The target was shikimate kinase from Bacteroidota.

Target sequence: MISQPIFLIGFMGTGKSYTGRQLSELTGLPFTDLDDYVEAQEQQPIAEIFRLAGESRFREIEAAALRTLGHRPQVVACGGGTPCYHGNMDWMNEHGLTVYLKASPELLTSRLKSEAAHRPLLSGLSEGELEPFIAQKLAERSADYEKASLVIAQEGLPDPAAFLAAHLQNIIGH

Starting minibinder sequence: MDRDELREKAAEVAYGLAFILNEDGDSPAVIRFIERLREVIEEERDPEDLERIYDDLERLARDFR

All structures and binding effects described here were computed, and none was measured.

The first design carried the swap I53Y. Benchmarked against the starting sequence, which served as the working design, it ranked about equally for predicted binding. Ile53, in the binder's third helix, had rested on the target's Pro120. Tyrosine kept that contact and reached Leu121 too, but the binder's Leu60 lost its own hold on Leu121. The gain and loss may have cancelled, and the swap was not kept.

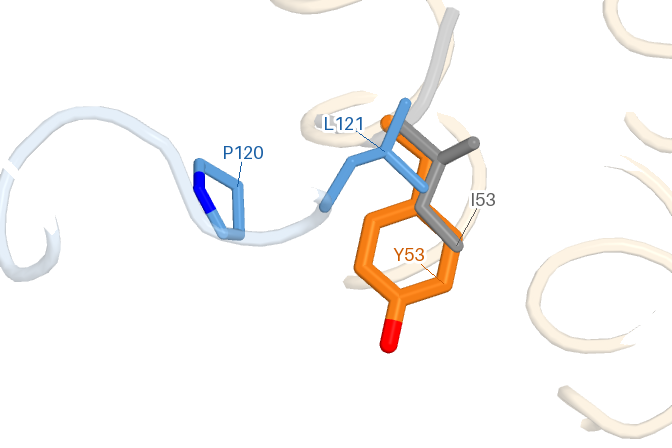
The I53Y swap beside target residues Pro120 and Leu121, with the old side chain gray, the new one orange and the target's residues blue. In every panel, a dashed line is a polar contact in that particular model; a bond that most other predictions lack is treated as absent in the text.

The D56R design was expected to bind about as well as the working design. Asp56, also in the third helix, had formed a salt bridge with the target's Arg119 and a hydrogen bond to the backbone of Leu121. Reversing that charge would ordinarily look costly, but the variant could not be placed reliably on the target, so the even result went unexplained. Asp56 stayed.

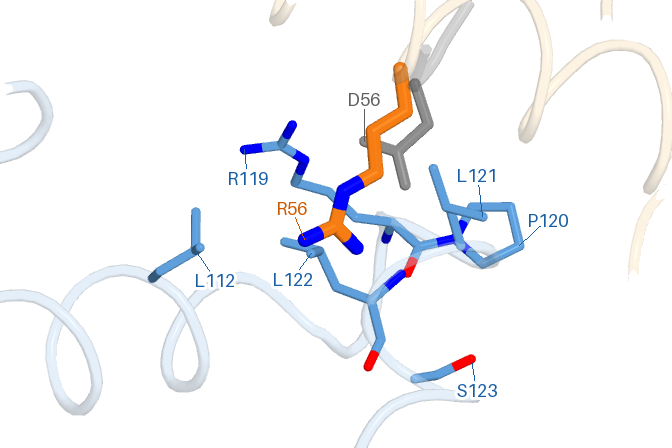
D56R laid onto the earlier design's pose, near target residues Arg119, Pro120 and Leu121.

The pair R3L and D56Y was predicted to preserve affinity. Arg3, in the binder's first helix, had no lasting contact with the target, while tyrosine at 56 removed the charge that paired with the target's Arg119. The binding geometry was again uncertain. Two very different replacements had now been tolerated at 56, suggesting that its salt bridge was dispensable in this background. Neither swap was kept.

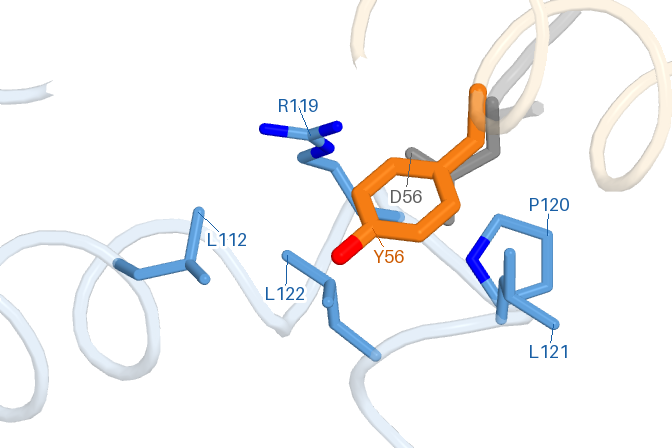
D56Y laid onto the earlier design's pose, near target residues Arg119, Pro120 and Leu121.

Set against the working design, R59K ranked about level for predicted binding. The binder's Arg59, in the third helix, had lain against the target's Arg119, positive beside positive. Lysine carries the same charge and presumably did little to change that, although its position could not be pinned down. The working design was unchanged.

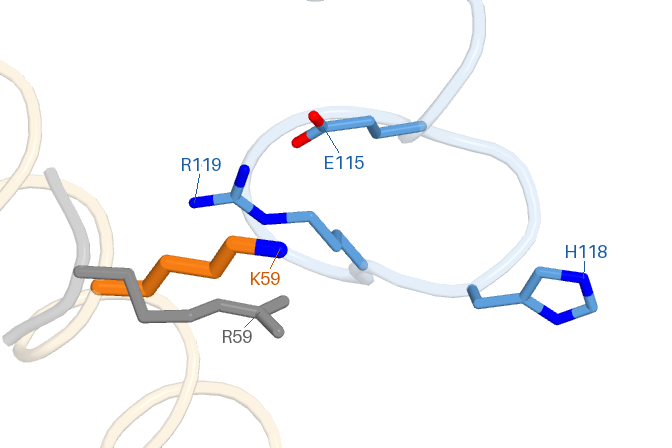
The R59K swap near target residues Glu115, His118 and Arg119.

With L60P and F64Y together, the binder was expected to hold the target less tightly. In the third helix, Leu60 had touched the target's Leu121, and Phe64 had nestled among Phe11, Met12 and Phe133. Proline tends to break a helix, and tyrosine would bring a hydroxyl into a greasy patch. Either could have hurt, and no dependable model of the complex emerged to tell them apart. Both were dropped.

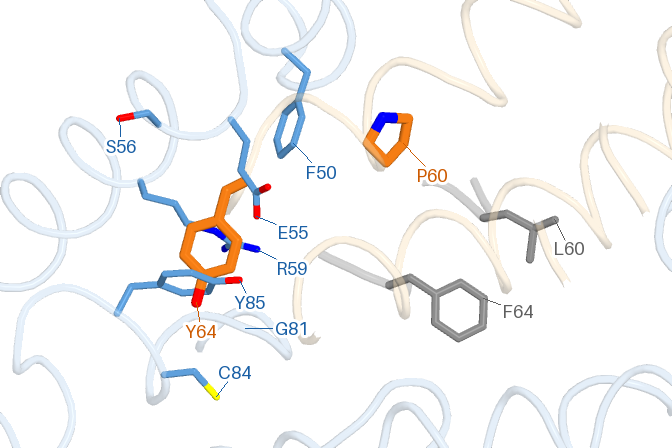
F64Y and L60P laid onto the earlier design's pose, with target residues including Phe50, Arg59 and Tyr85.

The design combining V13L and E58Y was predicted to enhance affinity. Val13 in the first helix had made no steady contact, and Glu58 in the third had only grazed the target's Ala47. The longer Leu13 reached Pro45 and Ala47, while Tyr58 lay against Pro45 and Glu39 and gave Glu39 a hydrogen bond. Some contacts with the target's Pro132, Phe133 and Lys137 were lost, and others appeared at Arg51 and Glu55. Covering the surface around Pro45, with one less negative charge near Glu39, probably helped, though the credit could not be divided. This became the working design.

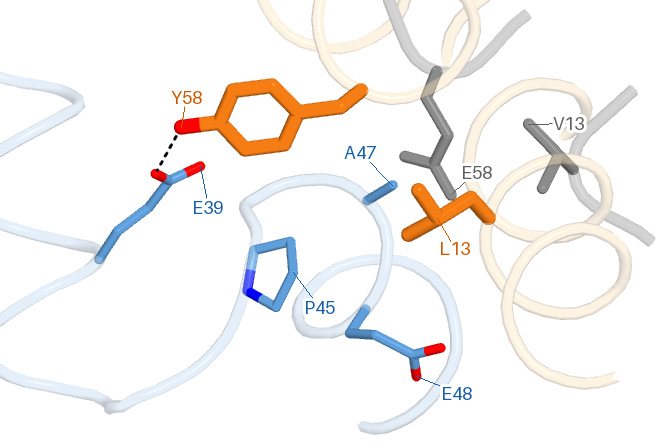
E58Y and V13L with target residues Glu39, Pro45, Ala47 and Glu48.

Compared with that design, the Y58K and R59E variant ranked lower for predicted binding. Lys58 still touched the target's Pro45 but lost the tyrosine's packing and hydrogen bond with Glu39. Glu59 might have been expected to pair with the target's Arg119, yet it only brushed it. The variant seems to have given up a useful contact without gaining a salt bridge, and it was set aside.

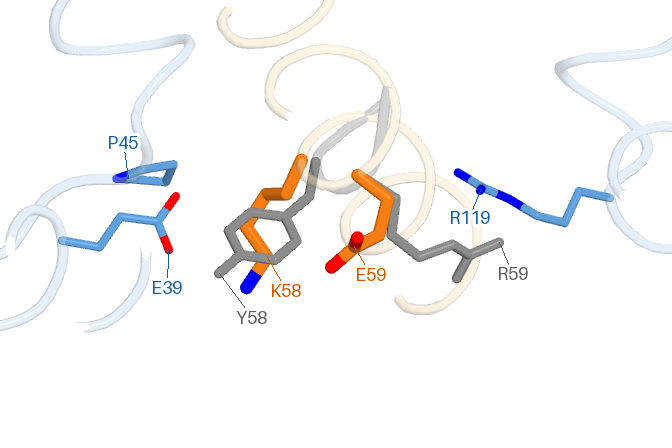
Y58K and R59E with target residues Glu39, Pro45 and Arg119.

Next came L13A with F19Y, both in the first helix, and this design was expected to bind less tightly. Alanine no longer reached the target's Pro45 and Ala47. Tyr19 kept the phenylalanine's contact with Arg51 and added one with Phe50. The shortened side chain at 13 was the likelier cause, in keeping with the earlier gain when leucine arrived, but it was not tested alone. Leu13 and Phe19 stayed.

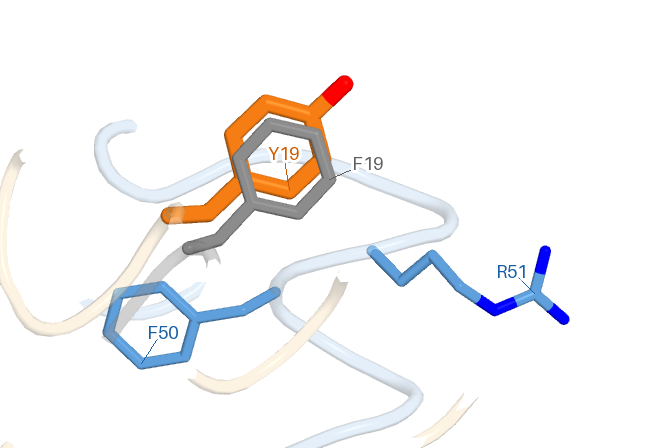
The F19Y swap beside target residues Phe50 and Arg51.

The single swap L60Q was predicted to lower affinity sharply. In the working design, Leu60 sat against the target's Leu122, on a hydrophobic stretch that includes Leu121. Glutamine is similar in size but polar, and its amide would be poorly satisfied among leucines. The variant had no trustworthy docked structure, so this remained an inference, though it fitted the earlier loss with proline here. Leu60 was retained.

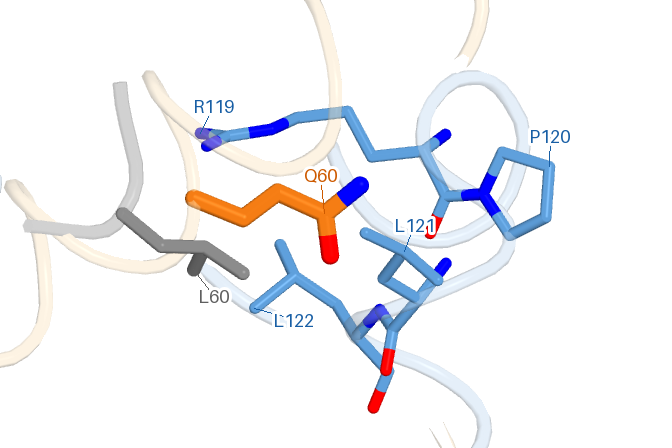
L60Q laid onto the earlier design's pose, near target residues Arg119, Pro120, Leu121 and Leu122.

Benchmarked against the working design, D24W ranked higher for predicted binding. Asp24, in the first helix, had sat close to the target's Glu140, putting like charges together. Tryptophan removed that pairing and spread its ring over Phe11, Phe133 and Lys137, while the backbone of the binder's Glu23 gained a hydrogen bond to Lys137. The benefit belonged to this swap alone, and probably came from both easing repulsion and covering an aromatic patch. It was carried forward.

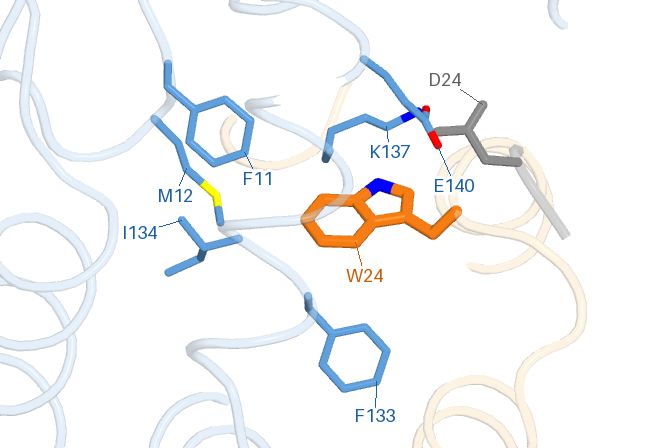
The D24W swap among target residues Phe11, Phe133, Lys137 and Glu140.

The E23I and W24Y design was expected to bind far less tightly. Although close to the target's Glu55, Glu23 had made salt bridges with the target's Arg59 and Lys137 and a hydrogen bond to Tyr85. An isoleucine side chain could make none of these, and tyrosine at 24 offered a smaller ring than tryptophan. Both were plausible costs, but the variant's placement was too uncertain to confirm either. The working design stood.

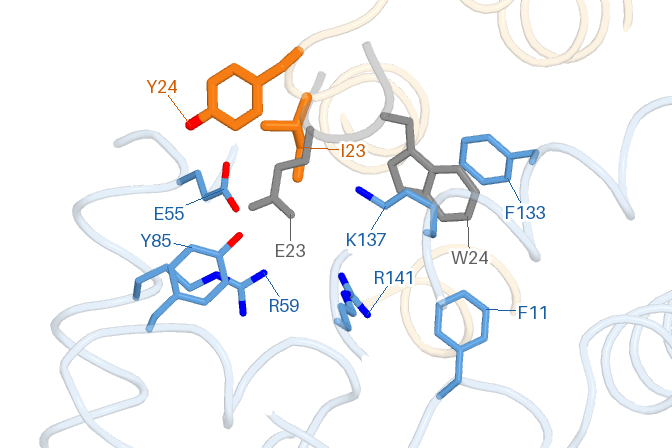
E23I and W24Y with target residues including Phe11, Arg59, Tyr85, Phe133 and Lys137.

The swaps A29L and V30F, in the second helix, were together predicted to enhance affinity. Ala29 had made no regular contact, and Val30 had touched only the target's Phe133. Leu29 now met Leu125 and Phe133, and Phe30 met both of those along with Leu130. The binder's Trp24 also picked up Met12 and its Ser27 reached Phe133, although Arg65 lost a backbone hydrogen bond to Gly81. The larger nonpolar side chains apparently filled out this hydrophobic surface, and both joined the working design.

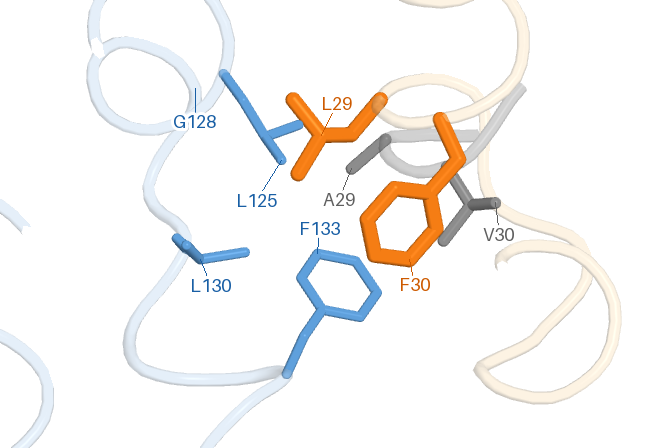
A29L and V30F with target residues Leu125, Leu130 and Phe133.

Against this version, E12Y with F33I ranked lower for predicted binding. Glu12, in the first helix, had formed a salt bridge with the target's Arg51, and tyrosine could only lean on that arginine. Phe33, in the second helix, had covered Leu121 and Leu125, whereas isoleucine scarcely reached Leu121. New contacts from the binder's Arg32 and Arg36 evidently did not compensate. Either swap might have been responsible, and neither was kept.

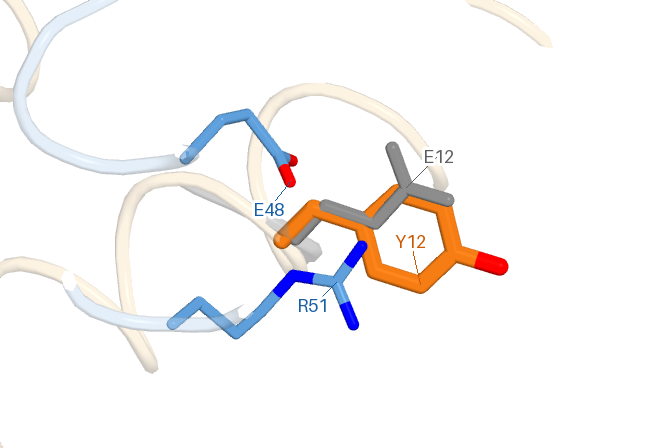
The E12Y swap beside target residues Glu48 and Arg51.

The I53V and R62G design was expected to bind much less tightly. Ile53 had been only lightly in touch with the target's Leu121. Arg62, late in the third helix, had formed salt bridges with an acidic cluster made up of the target's Asp33, Asp35, Asp36 and Glu39. Glycine removed that side chain and also tends to loosen helices, making it the stronger suspect, though the variant's binding mode was unresolved. Both swaps were discarded.

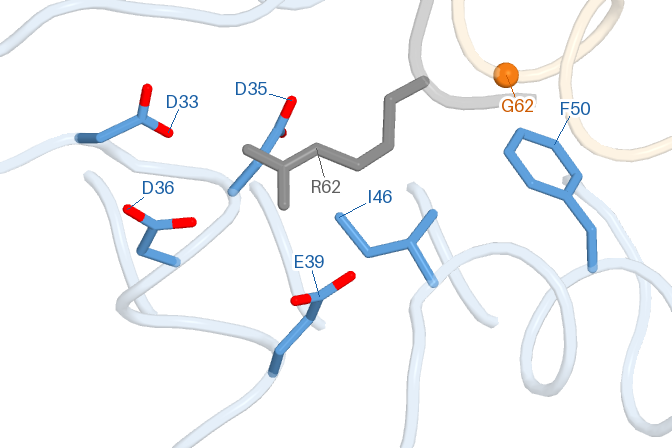
The R62G swap facing target residues Asp33, Asp35, Asp36 and Glu39.

R65A, at the binder's C-terminal tail, was predicted to enhance affinity. Arg65 had been busy, bridging to the target's Asp35 and Glu62, touching Ile46, Phe50 and Phe58, and hydrogen bonding through its backbone. It had also sat near the target's positive Arg59. Alanine kept only the contact with Phe50, and the binder's Arg62 lost its bridge to Asp35. The lost contacts did not explain a gain, though relief from repulsion or crowding might have. Ala65 entered the working design.

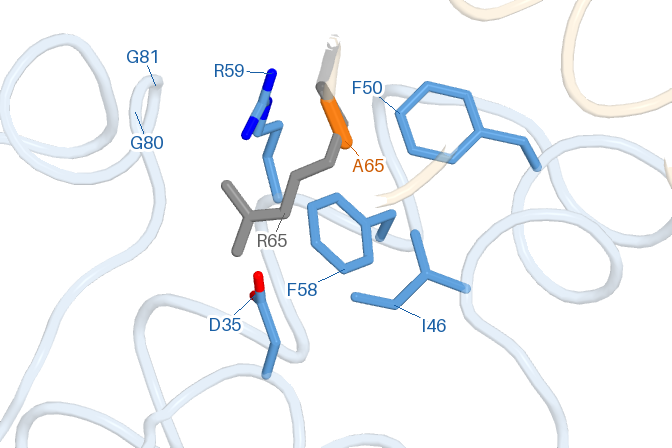
The R65A swap with target residues including Asp35, Ile46, Phe50, Phe58 and Arg59.

Compared with the working design, R62E plus D63N ranked far lower for predicted binding. Glutamate replaced the arginine that bridged to the target's Asp33, Asp36 and Glu39, presumably turning attraction into repulsion. Asparagine removed the charge that had paired Asp63 with the target's Arg119. No reliable complex was obtained and the effects could not be separated, but both designs lacking Arg62 had now fallen steeply. The pair was rejected.

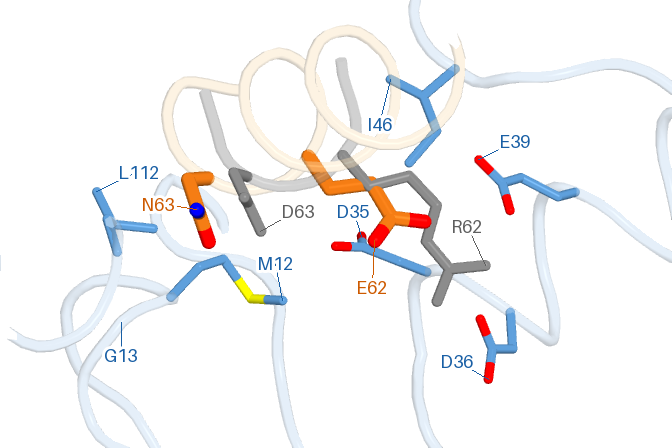
R62E and D63N with target residues including Met12, Asp35, Asp36 and Glu39.

The E12Y and E23L design was expected to bind less tightly. Each glutamate had been near a negative target residue, Glu12 by Glu48 and Glu23 by Glu55, so removing them might have seemed helpful. Tyr12, however, again gave up the salt bridge with Arg51. Leu23 touched Phe50 and Glu55 but lost the backbone hydrogen bond to Lys137, and the binder's Phe30 slipped off Phe133. Those losses may have outweighed any relief, and both glutamates stayed.

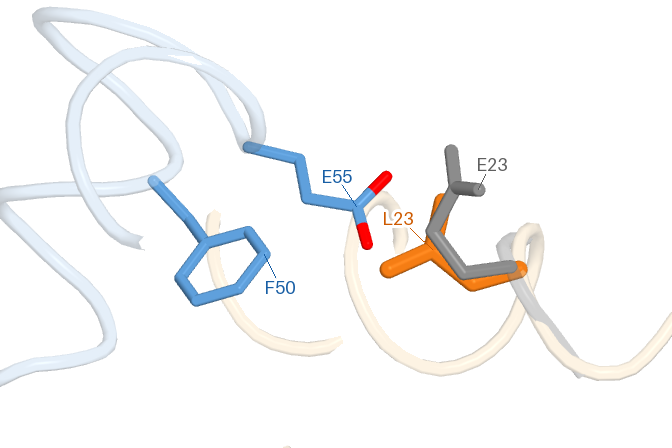
The E23L swap beside target residues Phe50 and Glu55.

The combination of R32Y and A65I was predicted to lower affinity greatly. Arg32, in the second helix, had formed a salt bridge with the target's Glu129. Tyrosine instead touched Leu112 and Leu125 and hydrogen bonded to the backbone of Leu112. Ile65 added a contact with Phe58 and backbone bonds to the target's Arg59 and Gly81. The whole binder sat differently, however, so these were not simple additions to the old interface. The lost bridge or renewed bulk at 65 could have been responsible, and neither swap was kept.

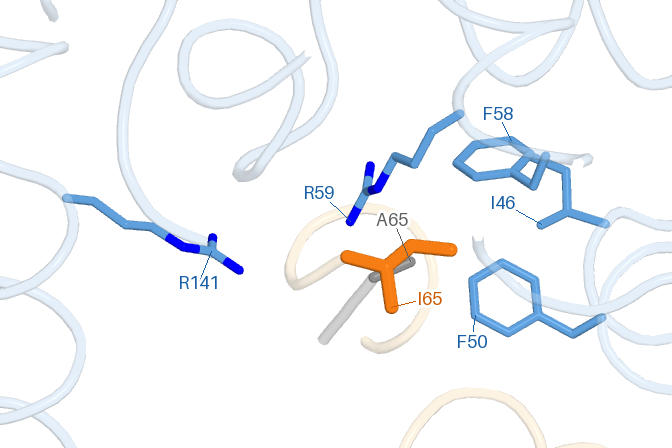
The A65I swap with target residues including Ile46, Phe50, Phe58 and Arg59.

The best design overall carried V13L, D24W, A29L, V30F, E58Y and R65A. It ranked far above the start for predicted binding, and its interface was modelled with confidence.

Final sequence: MDRDELREKAAELAYGLAFILNEWGDSPLFIRFIERLREVIEEERDPEDLERIYDDLYRLARDFA

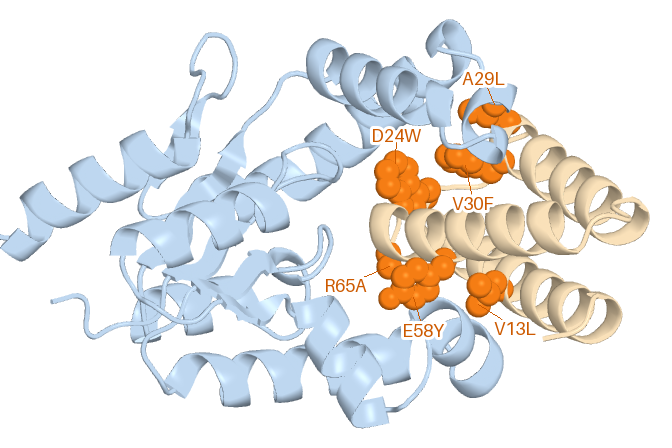
The whole final complex, with the target pale blue, the binder pale orange and the side chains that differ from the start as orange spheres.

For this target, the predictions favored generous hydrophobic coverage. That meant tryptophan at binder position 24 against the target's Phe11, Met12 and Lys137, and leucine and phenylalanine at 29 and 30 around Leu125, Leu130 and Phe133. Leu60 and Phe33 covered the stretch around the target's Leu121, while Leu13 and Tyr58 covered Pro45, with the tyrosine also bonding to Glu39. Only Trp24 and Leu60 among these were supported by single swaps.

They also favored keeping well-matched polar contacts, above all the binder's Arg62 at the target's acidic cluster. Glu12, Glu23, Arg32 and Asp63 looked worth retaining too, although all of this evidence came from paired swaps. Position 65 did best with a small side chain, and positions 53, 56 and 59 tolerated some change in the starting background. The things to avoid were a polar residue or proline at 60, a negative charge at 24 or 62, and shrinking the side chains that reached the target's hydrophobic patches.